Q: The target is a DUF551 domain-containing protein, with this sequence: MSEKRMVYAEDVIQRIRDLAPEILGGWYNPDMENELEQLVCVVENTPTAAARDAQRWRYTAEEPPKEEDGDCCGRVLIAHAGAHCAVATSLQYAKKNPEAVRVWMPLPKLPWEAEK

The starting minibinder is: SRFGEEFTKIIAKLIKDLIEDIEEVMEKDPGEALYKAKIFANDYKRGLLFQLKRKGLSDEDLKYISEKFNEVIESAKSAKELRDKLIEVLKEFQ

Every structure and outcome here is a computed prediction, not a laboratory measurement.

Could the binder mutations L14I, Y44L and Q51N boost binding? Leu14 and Tyr44 pack against target Tyr93, Tyr44 hydrogen-bonds to its backbone, and Gln51 hydrogen-bonds to it while touching target Ala100.

A: No, they likely reduce binding, and the complex has no reliable predicted arrangement. Disturbing three contacts with one tyrosine may be too much, though their effects can't be separated. The starting design remains the parent, the best so far and the base for the next round.

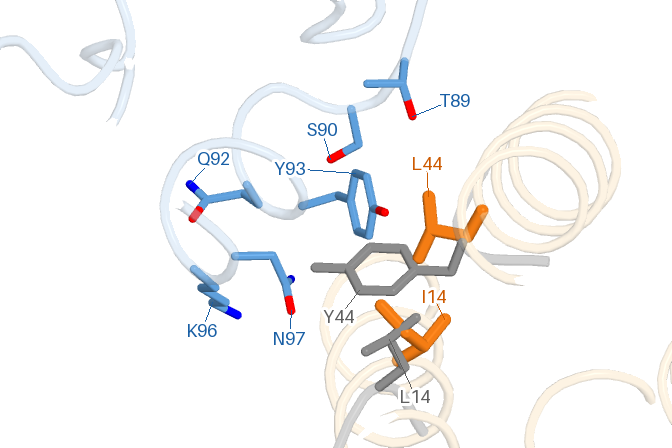
Y44L and L14I near target Tyr93 and Lys96, with old side chains gray, new ones orange and target residues blue. Each close-up shows one of several predicted models, with close polar atoms joined by dashes; some don't hold up in repeat predictions, and the text doesn't count them.

Q: Would Q51H alone, changing that glutamine beside target Tyr93 and Ala100, hurt binding?

A: Yes, it's predicted to hurt, and the binder's placement becomes uncertain. Histidine can hydrogen-bond, but its rigid ring probably can't match the reach of glutamine's flexible amide.

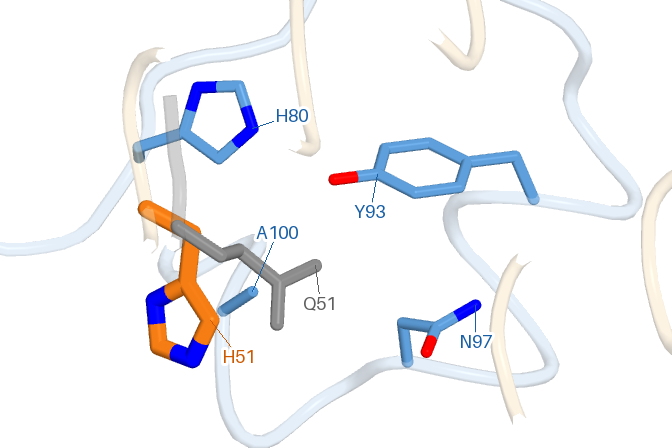
Q51H near target Tyr93, Asn97 and Ala100.

Q: Up, down or flat for L14M, D43K, F50Y and Q51L? Besides the two contacts with target Tyr93, this changes Phe50, which rests on target His80 and Ala83, and Asp43, which salt-bridges target Arg75, packs against Thr89 and Ser90, and hydrogen-bonds to Ser90's backbone.

A: Down, by prediction, with no dependable pose. Lysine would put a positive charge near target Arg75, and leucine can't make Gln51's hydrogen bond. Either could contribute.

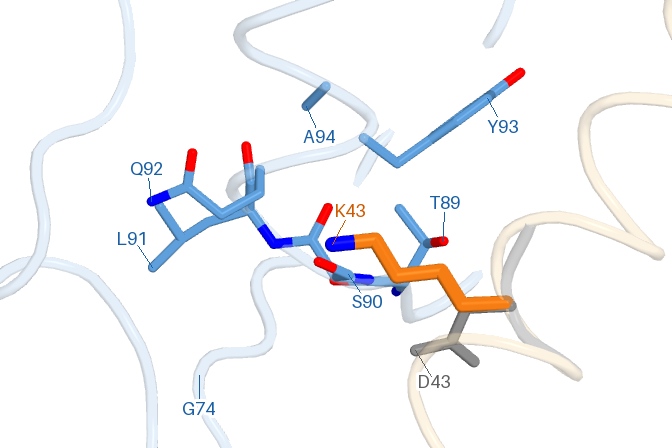
D43K overlaid on the parent's pose, near target Thr89 and Ser90.

Q: Is D43Y by itself a good or bad idea, given that aspartate's bonds to target Arg75 and Ser90?

A: A bad idea; predicted binding drops and no clear pose emerges. Tyrosine removes the charge and adds a bulky ring, which suggests this site needs a small, acidic side chain.

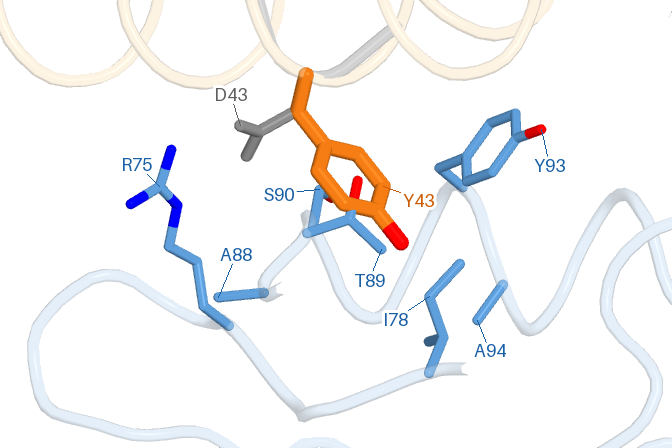
D43Y overlaid on the parent's pose, near target Arg75, Thr89 and Ser90.

Q: What do D21Q, K36A, I39L and F50L do to affinity? Asp21 touches target Gln92 and salt-bridges Lys96. Lys36 grazes target Cys72, Ile39 lies against Cys73 and Arg75, and Phe50 against His80 and Ala83.

A: They reduce it in the prediction, leaving the docking unresolved. Losing a charge pair while reshaping two hydrophobic contacts may be responsible.

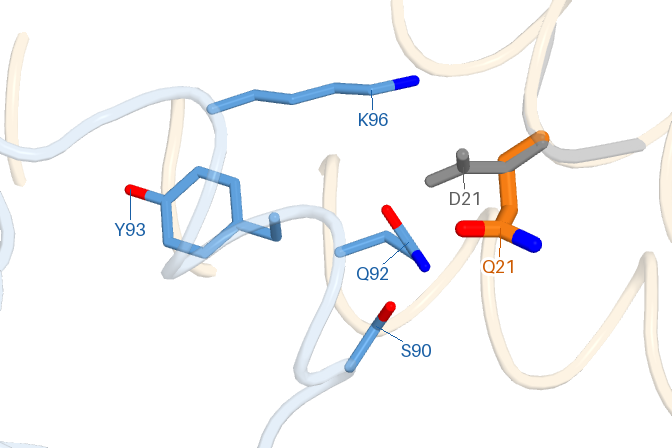
D21Q overlaid on the parent's pose, near target Gln92 and Lys96.

Q: Could D21E, at that same spot beside target Gln92 and Lys96, boost binding?

A: Yes, it likely boosts binding greatly. Glu21 keeps the contact with target Gln92 and trades the Lys96 salt bridge for a hydrogen bond to Ser90. One extra methylene apparently brings the carboxylate within reach of a better partner. This becomes the parent.

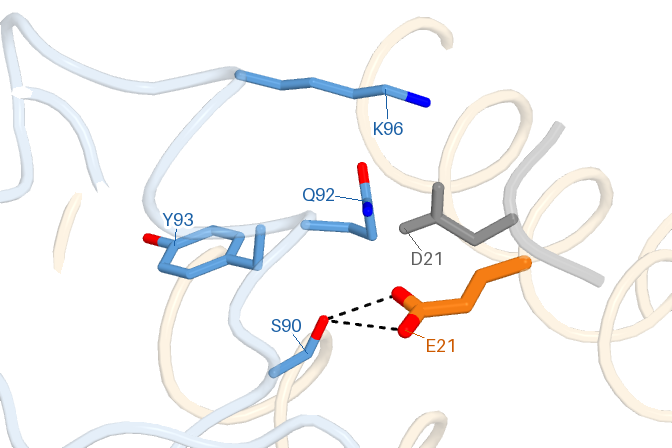
D21E near target Ser90, Gln92 and Lys96.

Q: Would R2K, L48I, R54Q and D61F hurt? Arg2 and Asp61 have no lasting target contact, Leu48 brushes target Tyr93, and Arg54 packs against target Ala81 and hydrogen-bonds to its backbone.

A: No, likely no real effect. Gln54 only skims target Ala81, the other three make no stable contact, and binder Asp17 stops touching target Lys96. These contacts seem dispensable here, but with no gain the parent stays.

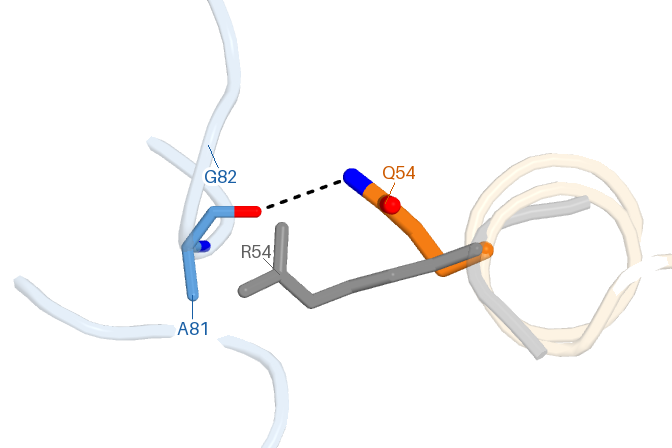
R54Q near target Ala81 and Gly82.

Q: Up, down or flat for L14N, replacing the leucine against target Tyr93?

A: Flat, as modelled. Asn14 hydrogen-bonds to target Asn97 instead, so a polar contact seems to compensate for the lost packing. The mutation isn't carried forward from this round.

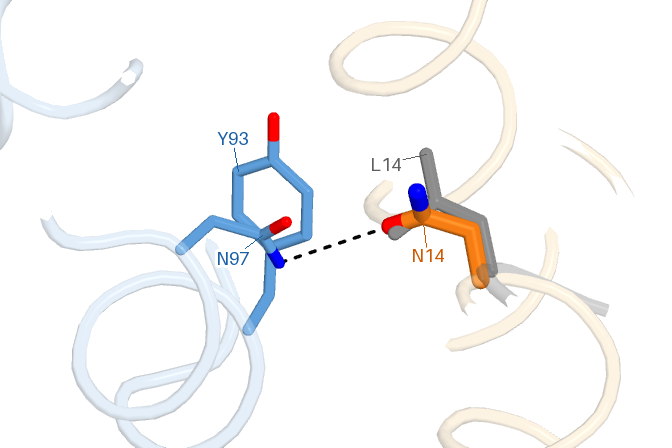
L14N near target Tyr93 and Asn97.

Q: Are E20W, D43E and Y44T a good or bad idea? Glu20 pairs with target Lys96, Asp43 with target Arg75, and Tyr44 lies against target Tyr93.

A: A bad idea; computed binding drops sharply, with no trustworthy pose. One salt bridge and an aromatic ring are removed, and Glu43 may be too long despite keeping the charge. None is tested alone.

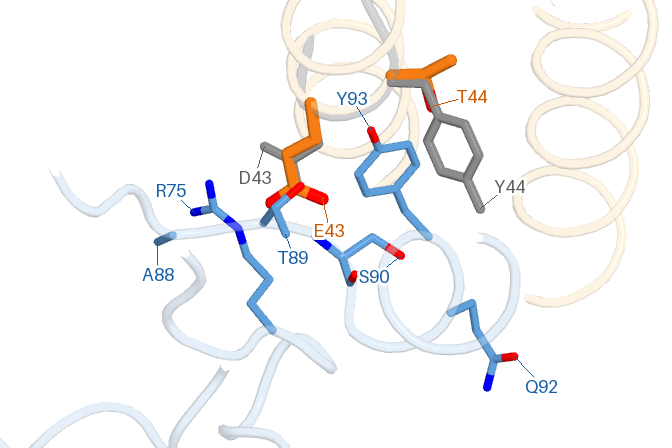
D43E and Y44T overlaid on the parent's pose, near target Arg75, Ser90 and Tyr93.

Q: What do K13H, D43Q and G47F do to affinity? Lys13 hydrogen-bonds to target Asn97 and the Lys96 backbone, Asp43 holds target Arg75, and Gly47's backbone hydrogen-bonds to target Tyr93.

A: They greatly reduce predicted affinity, and the binder finds no definite position. Glycine probably lets the helix approach the target closely, so phenylalanine could crowd it. Gln43 also lacks the negative charge.

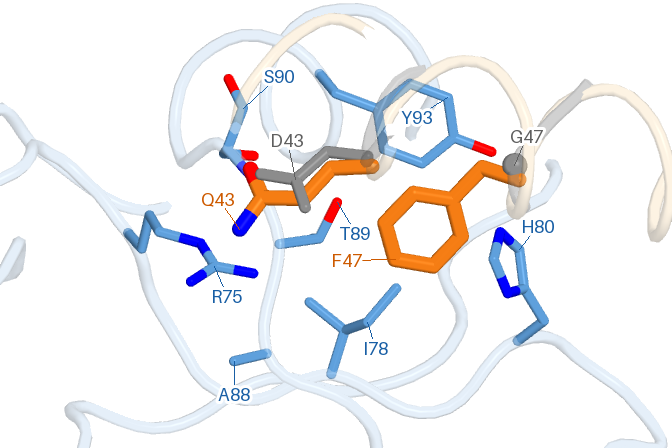
D43Q and G47F overlaid on the parent's pose, near target Arg75, His80 and Tyr93.

Q: Could E21Y, D43K and R54M boost binding? The old residues bond to target Ser90, Arg75 and Ala81, respectively.

A: No, they likely weaken it severely, and the pose is uncertain. Both carboxylates around target Ser90 disappear, which seems more important than losing Arg54, already replaced without apparent cost.

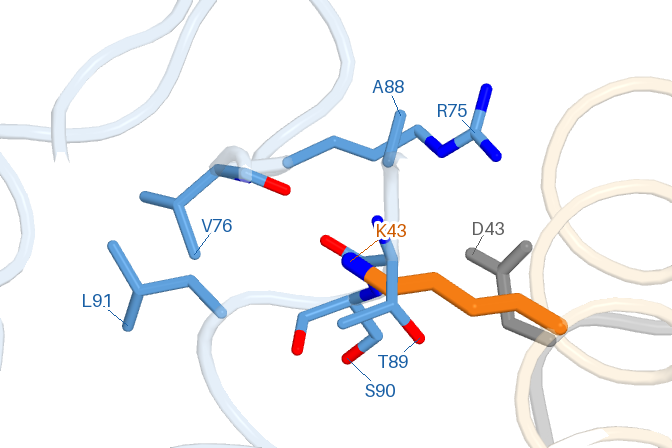
D43K overlaid on the parent's pose, near target Arg75, Thr89 and Ser90.

Q: Would E21H, D43N, Y44M and Q51E hurt? Glu21 and Asp43 bond to target Ser90, Asp43 also to Arg75, Tyr44 touches target Tyr93, and Gln51 now bonds to both Tyr93 and Asn97.

A: Yes, they're predicted to hurt badly, with no settled pose. Asn43 and Glu51 preserve shape but alter charge and hydrogen bonding, so shape alone may not suffice, though the other two mutations cloud that reading.

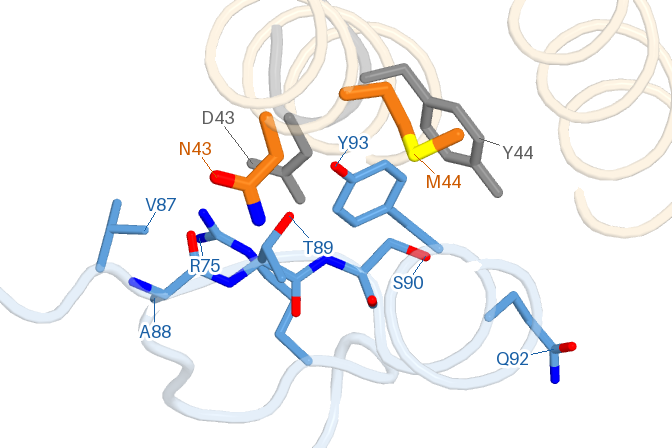
D43N and Y44M overlaid on the parent's pose, near target Arg75, Ser90 and Tyr93.

Q: Up, down or flat for K36D, F40I and R54E? In this parent, Lys36 rests on target Cys73, Phe40 on target Ser90, and Arg54 bonds to target Ala81.

A: Far down, in the prediction. Asp36 and Ile40 lose steady contact, and Glu54 hardly reaches target Ala81. Isoleucine may be too short to replace the ring, and the two charge reversals could add to the cost.

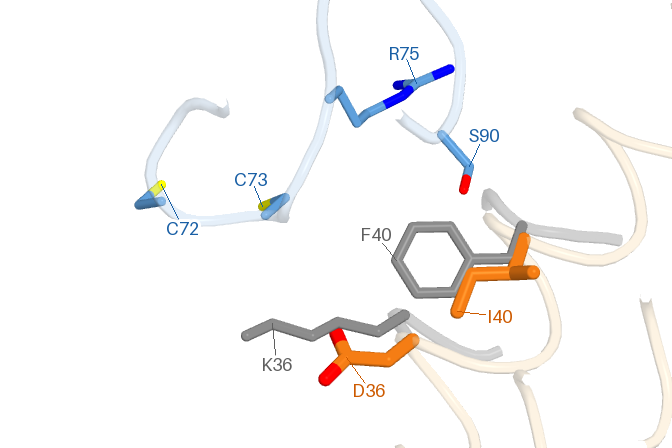
F40I and K36D near target Cys73, Arg75 and Ser90.

Q: Are T8I, L14N and Y44W a good or bad idea? Thr8 makes no regular target contact, while Leu14 and Tyr44 pack against target Tyr93.

A: A good idea; predicted affinity rises. Trp44 spreads across target Gln92, Tyr93 and Lys96, and Asn14 bonds to Asn97. Ile8 stays out of contact, and binder Arg46 loses a contact with target Val87. Since L14N alone is neutral, the broader ring is a plausible contributor, though it isn't isolated. All three enter the parent.

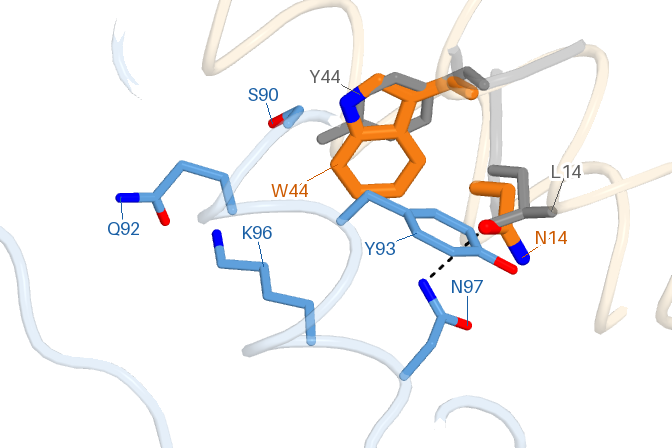
Y44W and L14N near target Gln92, Tyr93, Lys96 and Asn97.

Q: What do K36P, D43S and R54G do to affinity? They replace residues touching target Cys73, Arg75 and Ala81, respectively.

A: They reduce it steeply, as computed, and no convincing pose remains. Serine can't form the salt bridge, and proline and glycine both tend to destabilize helices, here the one carrying much of the interface.

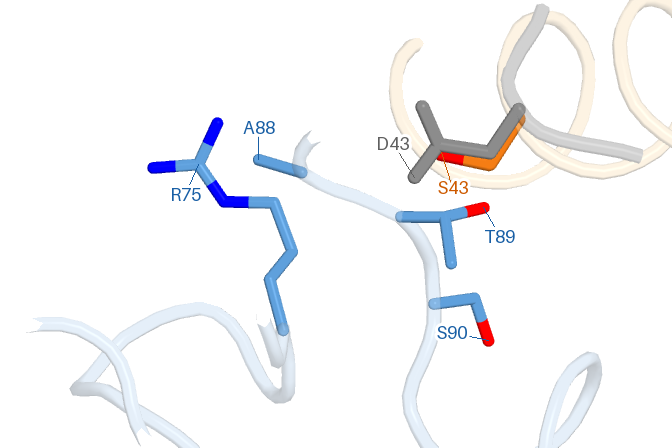
D43S near target Arg75, Thr89 and Ser90.

Q: Could E27K boost binding? Glu27 has no consistent contact with the target.

A: No, binding likely stays level. Lys27 has none either, which probably explains why reversing the charge matters so little. The parent is unchanged.

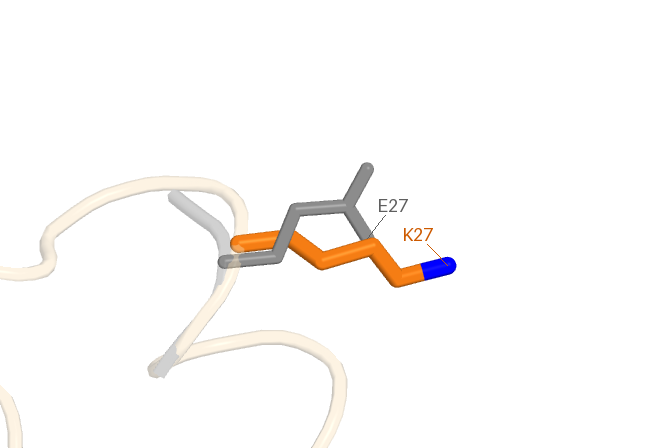
E27K, with no target residue close enough to draw.

Q: Would D17G, E21G, D43N and F50Y hurt? Asp17 touches target Lys96, Glu21 and Asp43 bond to target Ser90, Asp43 also to Arg75, and Phe50 packs against target His80 and Ala83.

A: Yes, they're predicted to hurt greatly, and the arrangement is unreliable. Three carboxylates vanish and two glycines may loosen the first helix, so little can be concluded about Tyr50.

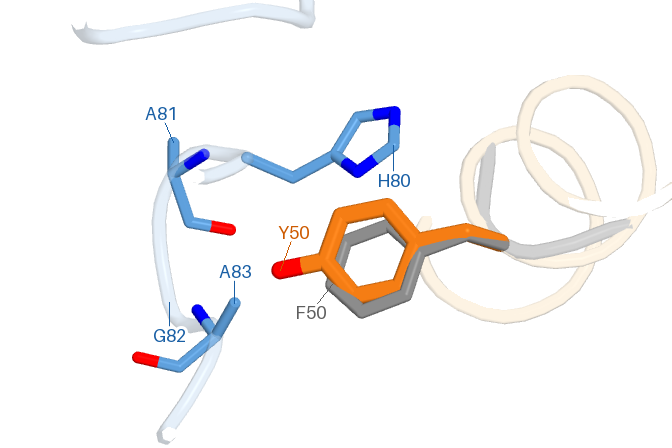
F50Y overlaid on the parent's pose, near target His80 and Ala83.

Q: Up, down or flat for K36R, changing the lysine against target Cys73?

A: Flat, by prediction. Arg36 only brushes target Cys73 and Gly74, and binder Phe40 loses its contact with Cys73. Either long, positive side chain seems acceptable, and the parent keeps lysine.

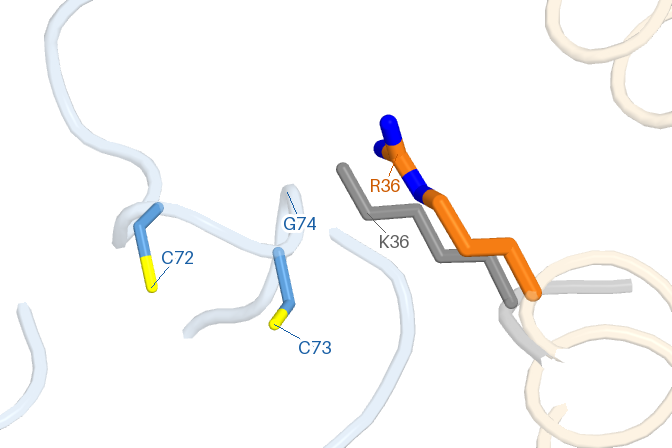
K36R near target Cys72, Cys73 and Gly74.

Q: Are F40W, R46E, S66A and E71K a good or bad idea? Phe40 packs against target Cys73 and Ser90, Arg46 sits near the similarly charged target Arg75, and binder Ser66 and Glu71 have no stable target contact.

A: A good idea; modelled affinity rises. Trp40 still packs against target Ser90 and adds a hydrogen bond to Cys73's backbone, using a ring NH that phenylalanine lacks. Glu46 makes no lasting contact but presumably relieves repulsion from target Arg75, while Ala66 and Lys71 remain out of contact. The gain can't be assigned to one mutation, and all four are kept.

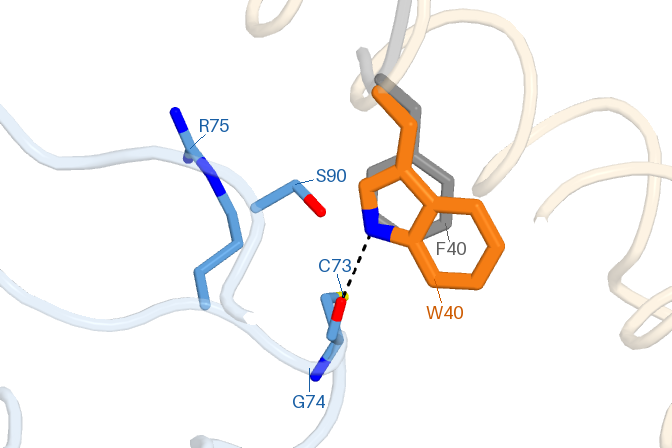
F40W near target Cys73, Arg75 and Ser90.

Q: Which design is best overall?

A: The one carrying T8I, L14N, D21E, F40W, Y44W, R46E, S66A and E71K. It has a confidently modelled interface and is predicted to bind far better than the start. Its sequence is: SRFGEEFIKIIAKNIKDLIEEIEEVMEKDPGEALYKAKIWANDWKEGLLFQLKRKGLSDEDLKYIAEKFNKVIESAKSAKELRDKLIEVLKEFQ

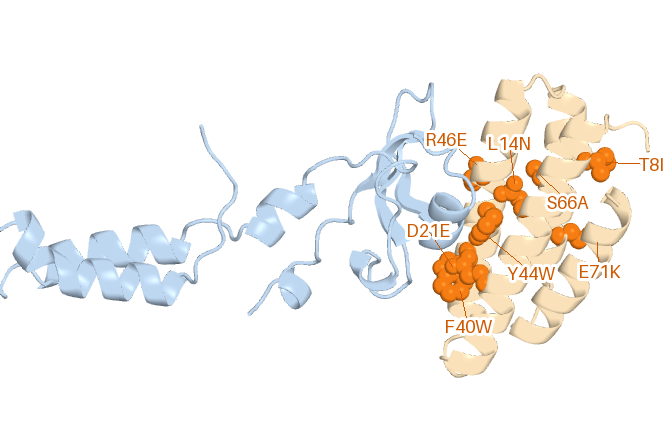
The final complex, with the target pale blue, the binder pale orange and side chains that differ from the start as orange spheres.

Q: What does this target want from a binder?

A: The predictions favor two helices presenting well-placed acids and broad aromatic rings. On the first, Glu21 reaches target Ser90 and gives the clearest single gain. Lys13, Asp17 and Glu20 gather around target Lys96, and position 14 accepts leucine for packing or asparagine for hydrogen bonding.

On the second helix, they favor Asp43 against target Arg75 and Ser90, and Gln51 against target Tyr93 and Asn97. Every variant replacing either fares worse, although only D43Y and Q51H are tested alone. Tryptophans at 40 and 44 each belong to an improved combination, Ile39 and Phe50 supply further packing, and Gly47 appears to allow a close approach.

The predictions argue against smaller side chains at 40 and 44, bulk at 47, positive charge near target Arg75, and new prolines or glycines in these helices, though that evidence comes from grouped mutations. Positions 27, 36 and 54 tolerate some changes but show no predicted gain from them.